The target was a cyanovirin-N domain-containing protein from a fungus of the order Sordariales, and the sequence used may represent a single domain. Its binding site combined β-strands bearing hydrophobic side chains with loops that exposed backbone groups for hydrogen bonding.

Target sequence: MRFSAAYVLALSAYVAATPASEVPAPLEVRQSLPSINYRSFVNGACSGSGTVFNSRVNACSVLPGASTRLETRPGICTVRIWQNPGCSGSSRTMSYNVCADTRNYNSIRVTCT

Starting design, a helical minibinder of 71 residues: NKELEKYKKESSEFLKEYLKENGYDIKIFEEMKEEIFEELEKVMKLMKKSKKDFKKNPKEYYLQIFKNLLQ

Co-folded model of the target and the binder:
Amino acid sequence: MRFSAAYVLALSAYVAATPASEVPAPLEVRQSLPSINYRSFVNGACSGSGTVFNSRVNACSVLPGASTRLETRPGICTVRIWQNPGCSGSSRTMSYNVCADTRNYNSIRVTCT
Amino acid sequence: NKELEKYKKESSEFLKEYLKENGYDIKIFEEMKEEIFEELEKVMKLMKKSKKDFKKNPKEYYLQIFKNLLQ
């Protein structure tokens, strides 16, 4: 059963009588934002089945494993892992499909420019 | 598991208060409750096996899980 994200996103559905000639905000796709799948593992070697997680652009997401591998190419986006939950403290970038030791990292965020 | 049930209760209280403080309908939590609890259990088990400390910042994890499940 699909969640009704409309509760969160529908708040701005008022007074939309704008002429068609207006140019909307930047190039971002309005129907779906980019997201990144990453797999987190209990060991430090990205071994075994791992557990997949998804992070949408600009969402600060959990990073629960001892190692993590990015499974979606970030394209024009940058994926950073952070020391503290809530995307604060020391950080580094992640590369696509490279096992990263995440024992000392507790959150992850995808940003696009 | 007694510890998981404690965190389910704490996450319920925290997220309902968060929704109320931000002017949202708390029914959003009730509609997502099962998915939130499933993700919470998954995160806690993986963190424990990975020797990471969920207990240090549980409210931040509740919020991150909740926001990630929203669209």
């Amino acid at each position: 059963m699909r969640f009704s994200a409309a509760y969160v996103l529908a708040l701005s559905a008022y007074v939309a009588a704008t002429p068609a000639s207006e140019v909307p905000a930047p190039l971002e796709v309005r129907q779906s934002l980019p997201s990144i799948n990453y797999r987190s593992f209990v060991n430090g070697a990205c071994s075994g089945s791992g557990t997949v997680f998804n992070s949408r652009v600009n969402a600060c997401s959990v990073l629960p494993g001892a190692s993590t591998r990015l499974e979606t190419r970030p394209g024009i986006c940058t994926v950073r892992i952070w020391q503290n939950p809530g995307c604060s403290g020391s950080s580094r970038t992640m590369s696509y499909n490279v096992c990263a030791d995440t024992r000392n990292y507790n959150s992850i965020r995808v940003t696009c420019t | 598991n007694k510890e998981l049930e404690k965190y389910k209760k704490e996450s319920s209280e925290f997220l309902k208060e968060y929704l109320k403080e931000n002017g949202y309908d708390i029914k959003i939590f009730e509609e997502m409750k099962e998915e939130i609890f499933e993700e919470l259990e998954k995160v806690m088990k993986l963190m424990k096996k990975s020797k990471k400390d969920f207990k240090k910042n549980p409210k931040e994890y509740y919020l991150q899980i909740f926001k990630n499940l929203l669209q």

All structures and binding outcomes described here came from computational prediction, not experiment.

At the start, the binder's second helix lay across target V42, T51, F53 and P64, and the following loop reached target L63, G65, T102 and Y105. The third helix met target C60, V62 and P85, while binder Y24, I28, E31 and M32 touched the target's N-terminal segment. Each round modified the current lead, initially this design.

Round 1 combined M32→L, K49→E, K52→D and Q64→S, and predicted binding was greatly reduced. No reliable complex emerged. Binder K52 had hydrogen-bonded to the backbone of target L63, G65, T102 and Y105. A lysine's ammonium group suits backbone carbonyls, whereas aspartate is shorter and negatively charged. This was a plausible cause, although the other edits also altered contacts, with target F3, V42, C60 and G86.

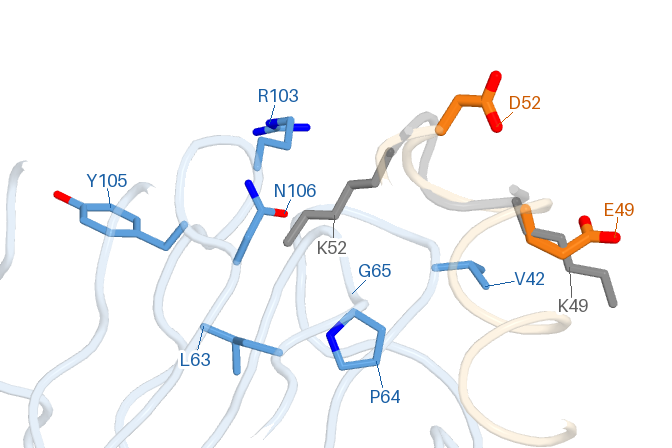
Binder K52→D and K49→E near target V42, L63, G65 and Y105, with old side chains gray, new ones orange and target residues blue. Only one of the repeated predictions is pictured each time, with dashes for its possible hydrogen bonds; the text counts only contacts that most of the models share.

In round 2, E31→V, E39→D, K49→S and I65→L made the modelled interaction much weaker, leaving its geometry uncertain. Binder E31 had hydrogen-bonded to target Y7, which a valine side chain cannot do, and serine offered less surface than K49 to target V42. Binder E39 and I65 had only grazed the target.

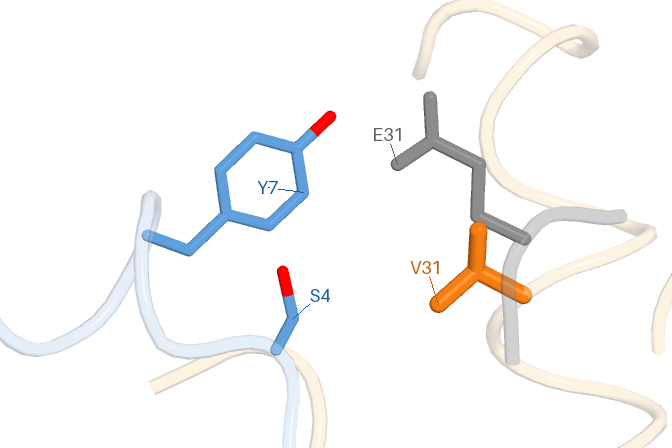
Binder E31→V beside target S4 and Y7.

Round 3, with E31→D and K49→P, was predicted to be strongly deleterious. The binder could not be placed with confidence. Aspartate kept the charge but may have fallen short of target Y7, while proline, which lacks a backbone NH, could have distorted the second helix beside target V42.

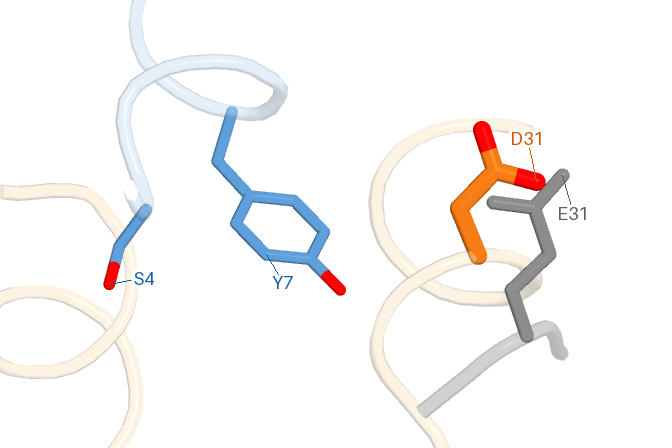
Binder E31→D with target S4 and Y7.

The edits of round 4, Y24→L, I28→L, E39→L and L69→N, were expected to reduce affinity sharply. Binder Y24 and I28 had rested against target L11 and Y7, and the other two positions made only glancing contacts. With no dependable model of the complex, the cause remained unclear.

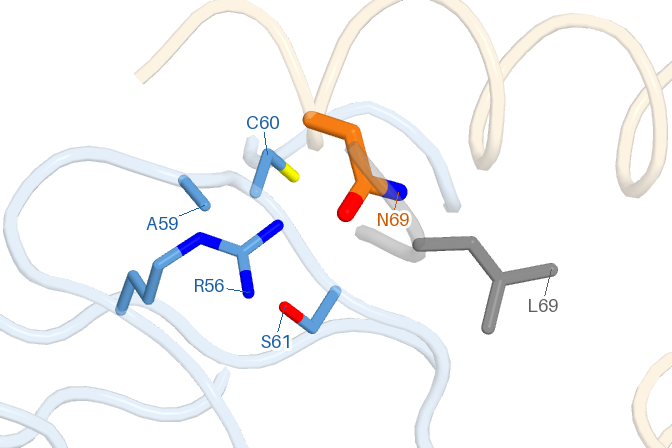
Binder L69→N near target R56, A59, C60 and S61, with the variant laid onto the earlier design's pose.

Round 5 introduced L46→V and L69→I, and predicted binding was improved. The smaller residue at binder position 46 gave up target V42 but retained T51, F53 and P64, while binder I69 only brushed target Y7. The binder shifted: its K42 gained a hydrogen bond to the backbone of target V52, its V43 met target V62, and its K52 lost some packing against target G65. Valine may have let the helix seat better, though neither edit was tested alone. Both passed into the current lead.

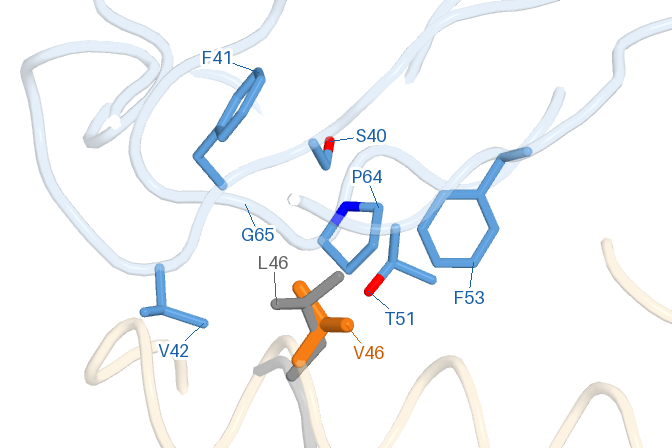
Binder L46→V among target V42, T51, F53 and P64.

With E39→D, K52→D, E60→D and Q64→R in round 6, the modelled interaction became far weaker. No convincing arrangement was found. Aspartate again could not supply the hydrogen bonds of binder K52. In addition, binder E60 was shortened beside target P85 and G86, and arginine brought a charge to the largely nonpolar surface of target C60 and V62.

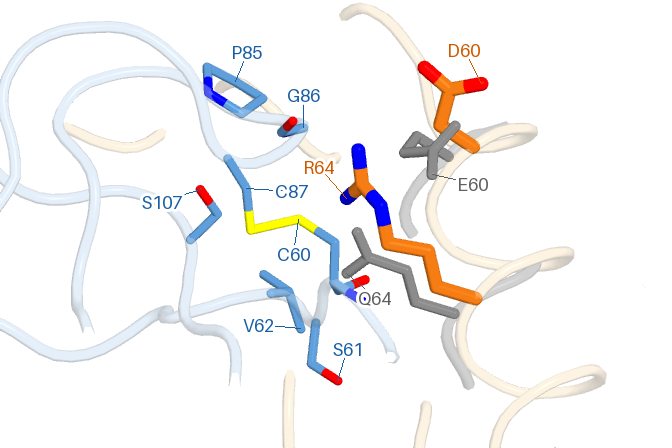
Binder Q64→R and E60→D near target C60, V62, P85 and G86.

Round 7 brought E39→D, K49→E, K51→G and Q64→M, together expected to enhance affinity. Binder Q64 had touched target C60 and V62 and hydrogen-bonded to the backbone of G86. Methionine gave up that bond but extended the contact to target S61, P85 and S107, suggesting that a flexible nonpolar chain suited this patch. Binder E49 still met target V42, D39 and G51 had no persistent contacts, and E60 slipped off target G86.

All four edits joined the current lead. Since E39→D and K49→E had also appeared in much weaker variants, they were evidently tolerable, at least in this setting.

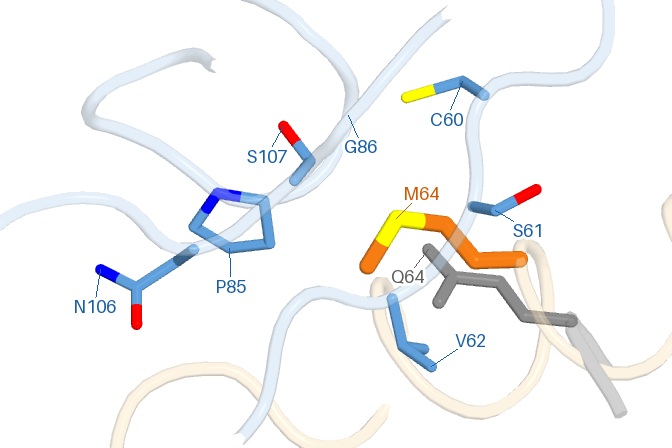
Binder Q64→M against target C60, S61, V62, P85 and S107.

In round 8, L19→P, Y24→F, K42→T and N57→I greatly reduced predicted binding. Binder T42 still touched target F53 but lost T51 and the hydrogen bond to V52, probably for lack of reach, and binder I57 left target P85. As the binder moved, its V46 parted from target F53 and its N68 lost hydrogen bonds to target N54 and S61. Binder positions 19 and 24 were off the interface, though proline may have disturbed the first helix.

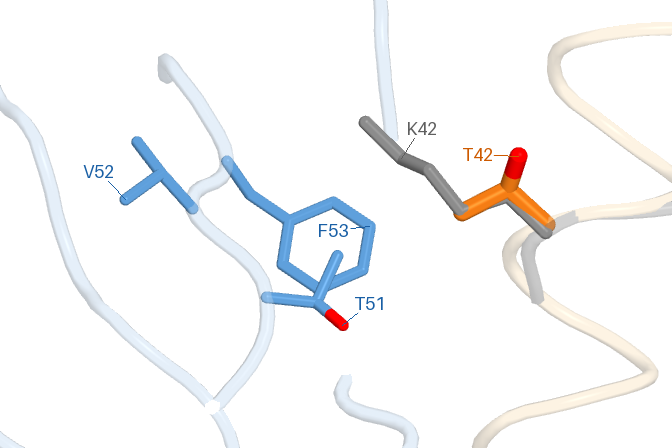
Binder K42→T beside target T51, V52 and F53.

Round 9 tested Y18→P, K52→R, Y61→N and Q71→N, a set predicted to be strongly deleterious. Arginine kept the backbone hydrogen bonds of binder K52 and added bonds to target P64 and N106, but lost contact with R103. Nearby, binder S50 lost its bonds to target P64 and A66. Binder N61 left target P85 and scarcely reached V62, while binder N71 traded target A59 for a backbone bond to R56. These losses, and perhaps another proline in the first helix, apparently outweighed the gains.

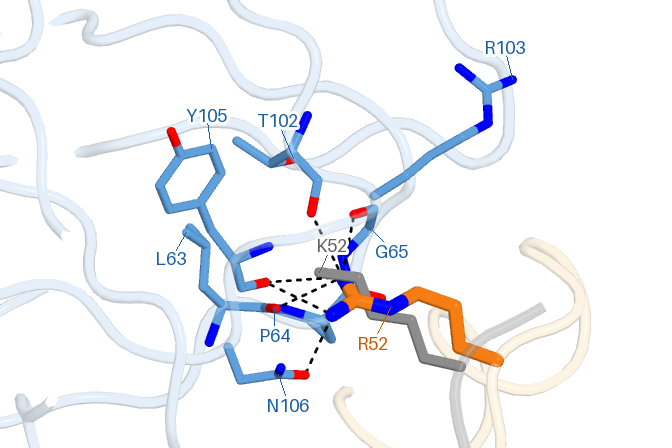
Binder K52→R among target L63, P64, G65, T102, Y105 and N106.

After M64→Q and N68→D in round 10, the modelled interaction was much weaker. Glutamine recovered its hydrogen bond to target G86 but surrendered S61, P85 and S107. Binder D68 kept a bond to target S61 and made one through its backbone to R56, but lost the bond to the N54 backbone, possibly because aspartate lacks asparagine's amide donor. The binder also shifted, and its K42, V43 and V46 lost contacts. The result supported methionine at position 64 without isolating it.

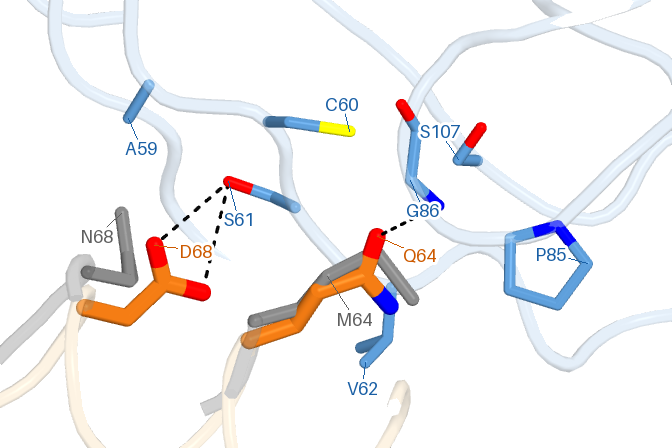
Binder M64→Q and N68→D near target C60, S61, V62, P85 and G86.

Round 11 applied K42→S, S50→W, K52→S and M64→Q, which were expected to reduce affinity severely. The model gave no trustworthy complex. Binder S50 had sat against target G65 and hydrogen-bonded to the backbone of P64 and A66, a niche probably too tight for tryptophan. Both lysines also became too short to be likely to reach their backbone partners.

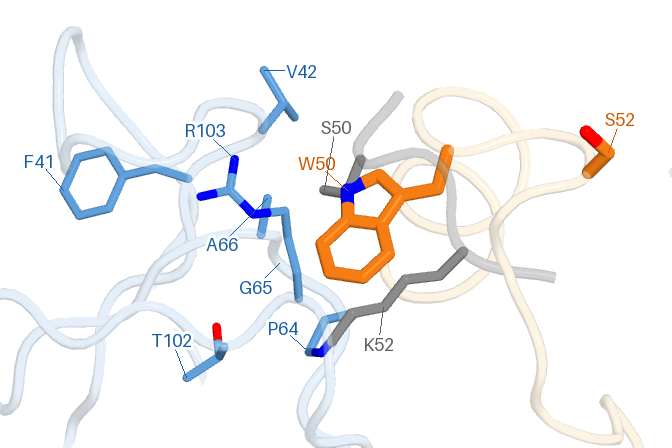
Binder S50→W and K52→S near target P64, G65, A66 and T102, with the variant laid onto the earlier design's pose.

Predicted binding fell steeply under V46→E, S50→F, M64→I and Q71→A in round 12, and the binder's position was unresolved. Glutamate placed a charge where valine had met target F53 and P64, and phenylalanine probably crowded the serine's niche. Branched isoleucine may have followed the target surface less well than methionine, and alanine offered less to target A59.

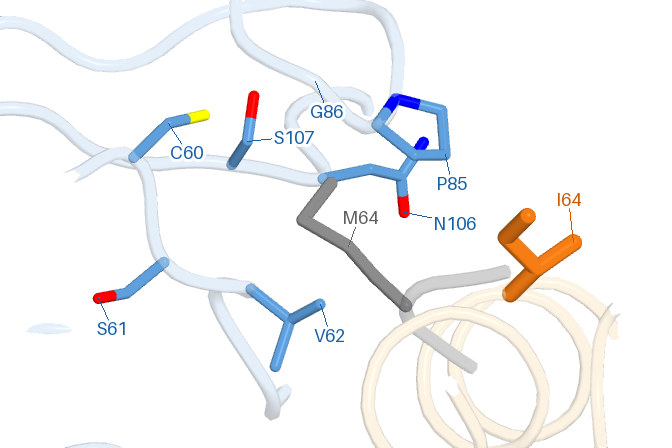
Binder M64→I beside target C60, V62, P85 and S107.

Round 13 paired E35→Y with L70→V and was predicted to be neutral. Binder Y35 grazed target R2, and position 70 exchanged faint contacts with target F3 and L11 for others with L27 and E28. The binder shifted and its N68 lost the bond to target S61. Both edited positions appeared peripheral, and the current lead was retained.

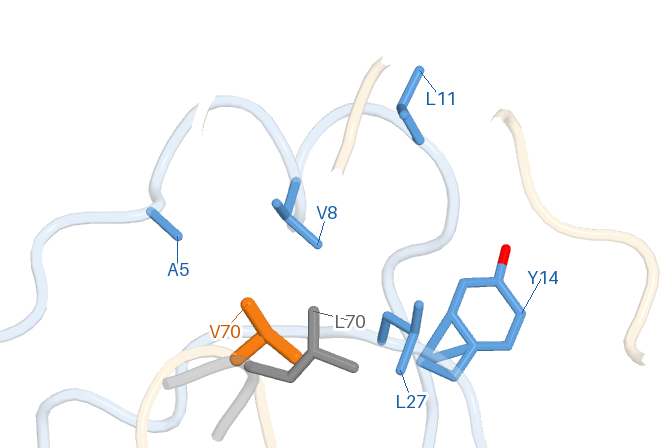
Binder L70→V with target A5, V8, L11, Y14 and L27.

In round 14, V43→M, K52→P, M64→F and Q71→Y weakened the modelled interaction drastically, with no credible placement of the binder. Proline could not reproduce the hydrogen bonds of binder K52. The other edits put bulkier groups against target V62, C60 and A59, where crowding may have added to the loss.

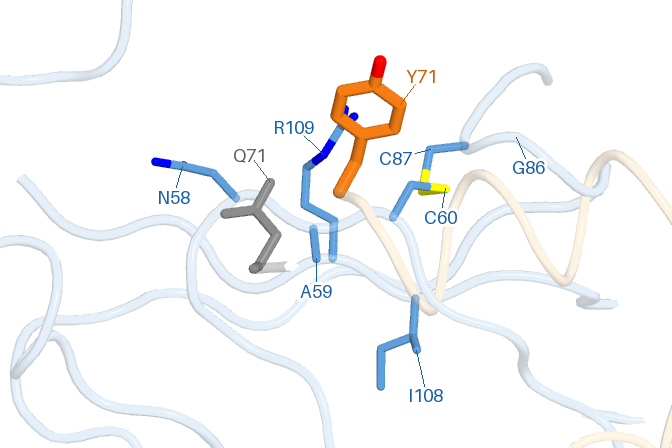
Binder Q71→Y near target N58, A59 and C60, with the variant laid onto the earlier design's pose.

Round 15 altered the first helix with Y7→R, S11→A, S12→A and E13→K, and was predicted to be beneficial. None of these binder positions held a lasting contact with the target before or after, so contacts did not explain the gain. Alanine favors helices more than serine does, and a steadier scaffold might have accounted for the accompanying shift in pose. The current lead took on all four edits.

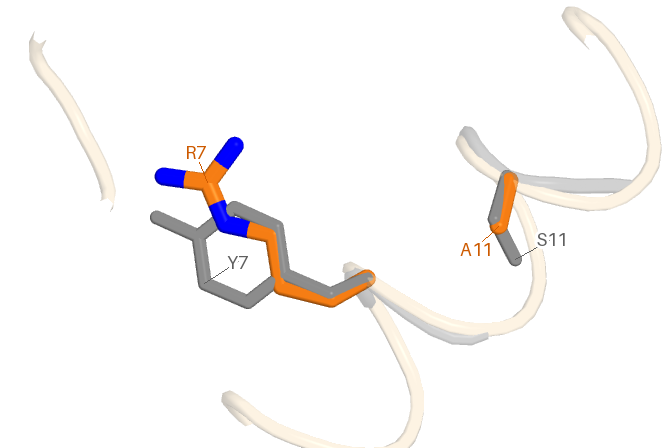
Binder Y7→R and S11→A, with the old binder laid onto the new pose and no target residue close enough to draw.

Y18→L and Y61→H, in round 16, reduced predicted binding. Binder Y61 had bridged target V62 and P85, whereas the smaller, more polar histidine reached only P85. As with asparagine earlier, losing coverage of V62 was a likely cost. Binder position 18 did not touch the target, but an effect on the fold could not be excluded.

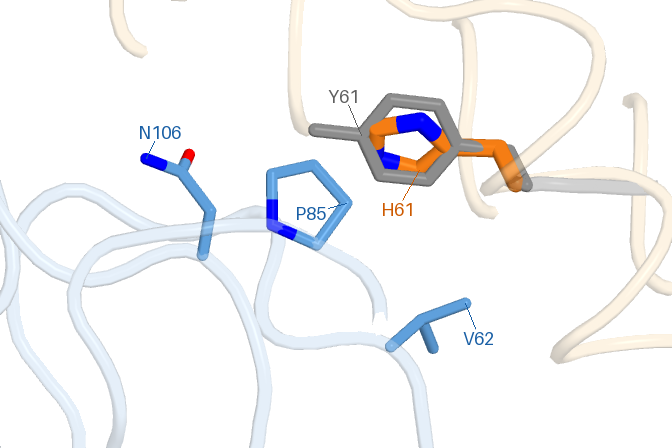
Binder Y61→H beside target V62, P85 and N106.

Round 17 combined Y24→K, V46→L, K52→D and Y61→E, which were expected to reduce affinity greatly. No well-defined complex formed in the model. Aspartate again displaced binder K52, and glutamate replaced the aromatic ring over target V62 and P85. These seemed likelier causes than the edit at noncontacting position 24 or the return of leucine, which the starting design had accommodated.

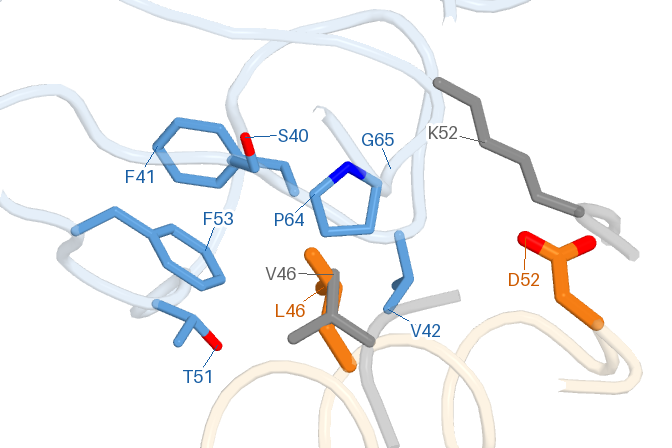
Binder V46→L and K52→D near target V42, T51, F53, P64 and G65.

The best design was that of round 15, carrying Y7→R, S11→A, S12→A, E13→K, E39→D, L46→V, K49→E, K51→G, Q64→M and L69→I. Its predicted binding was far better than at the start, and its interface was modelled with confidence.

Final design: NKELEKRKKEAAKFLKEYLKENGYDIKIFEEMKEEIFEDLEKVMKVMKESGKDFKKNPKEYYLMIFKNILQ

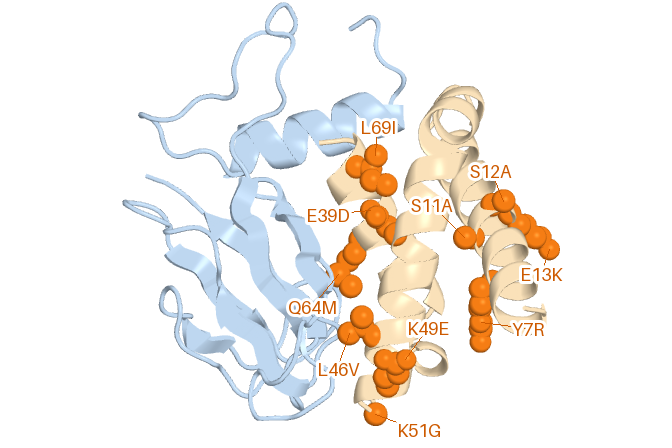
The whole final complex, with the target pale blue, the binder pale orange and side chains that differ from the start as orange spheres.

For this target, the predictions favored nonpolar contacts flanked by hydrogen bonds to the target's backbone, although edits always came in groups and each preference remained an inference. The nonpolar part comprised a compact binder V46 on target T51, F53 and P64, and a flexible M64 across target C60, S61, V62 and P85. An aromatic binder Y61 spanned target V62 and P85, with binder V43 and M47 supporting it on target V62 and P64.

The favored polar partners were binder K52 at the backbone of target L63, G65, T102 and Y105, and binder K42 at that of target V52. A small binder S50 served target P64 and A66, and the amide of binder N68 served target N54 and S61. The early contacts with the target's N-terminal segment were not part of the final interface, and binder position 49 accepted either charge.

The predictions argued against replacing binder K52, even with arginine, shortening K42, placing large rings at position 50, or putting charged or more polar residues at positions 46, 61 and 64. They also disfavored variants with proline inside a helix, even away from the target.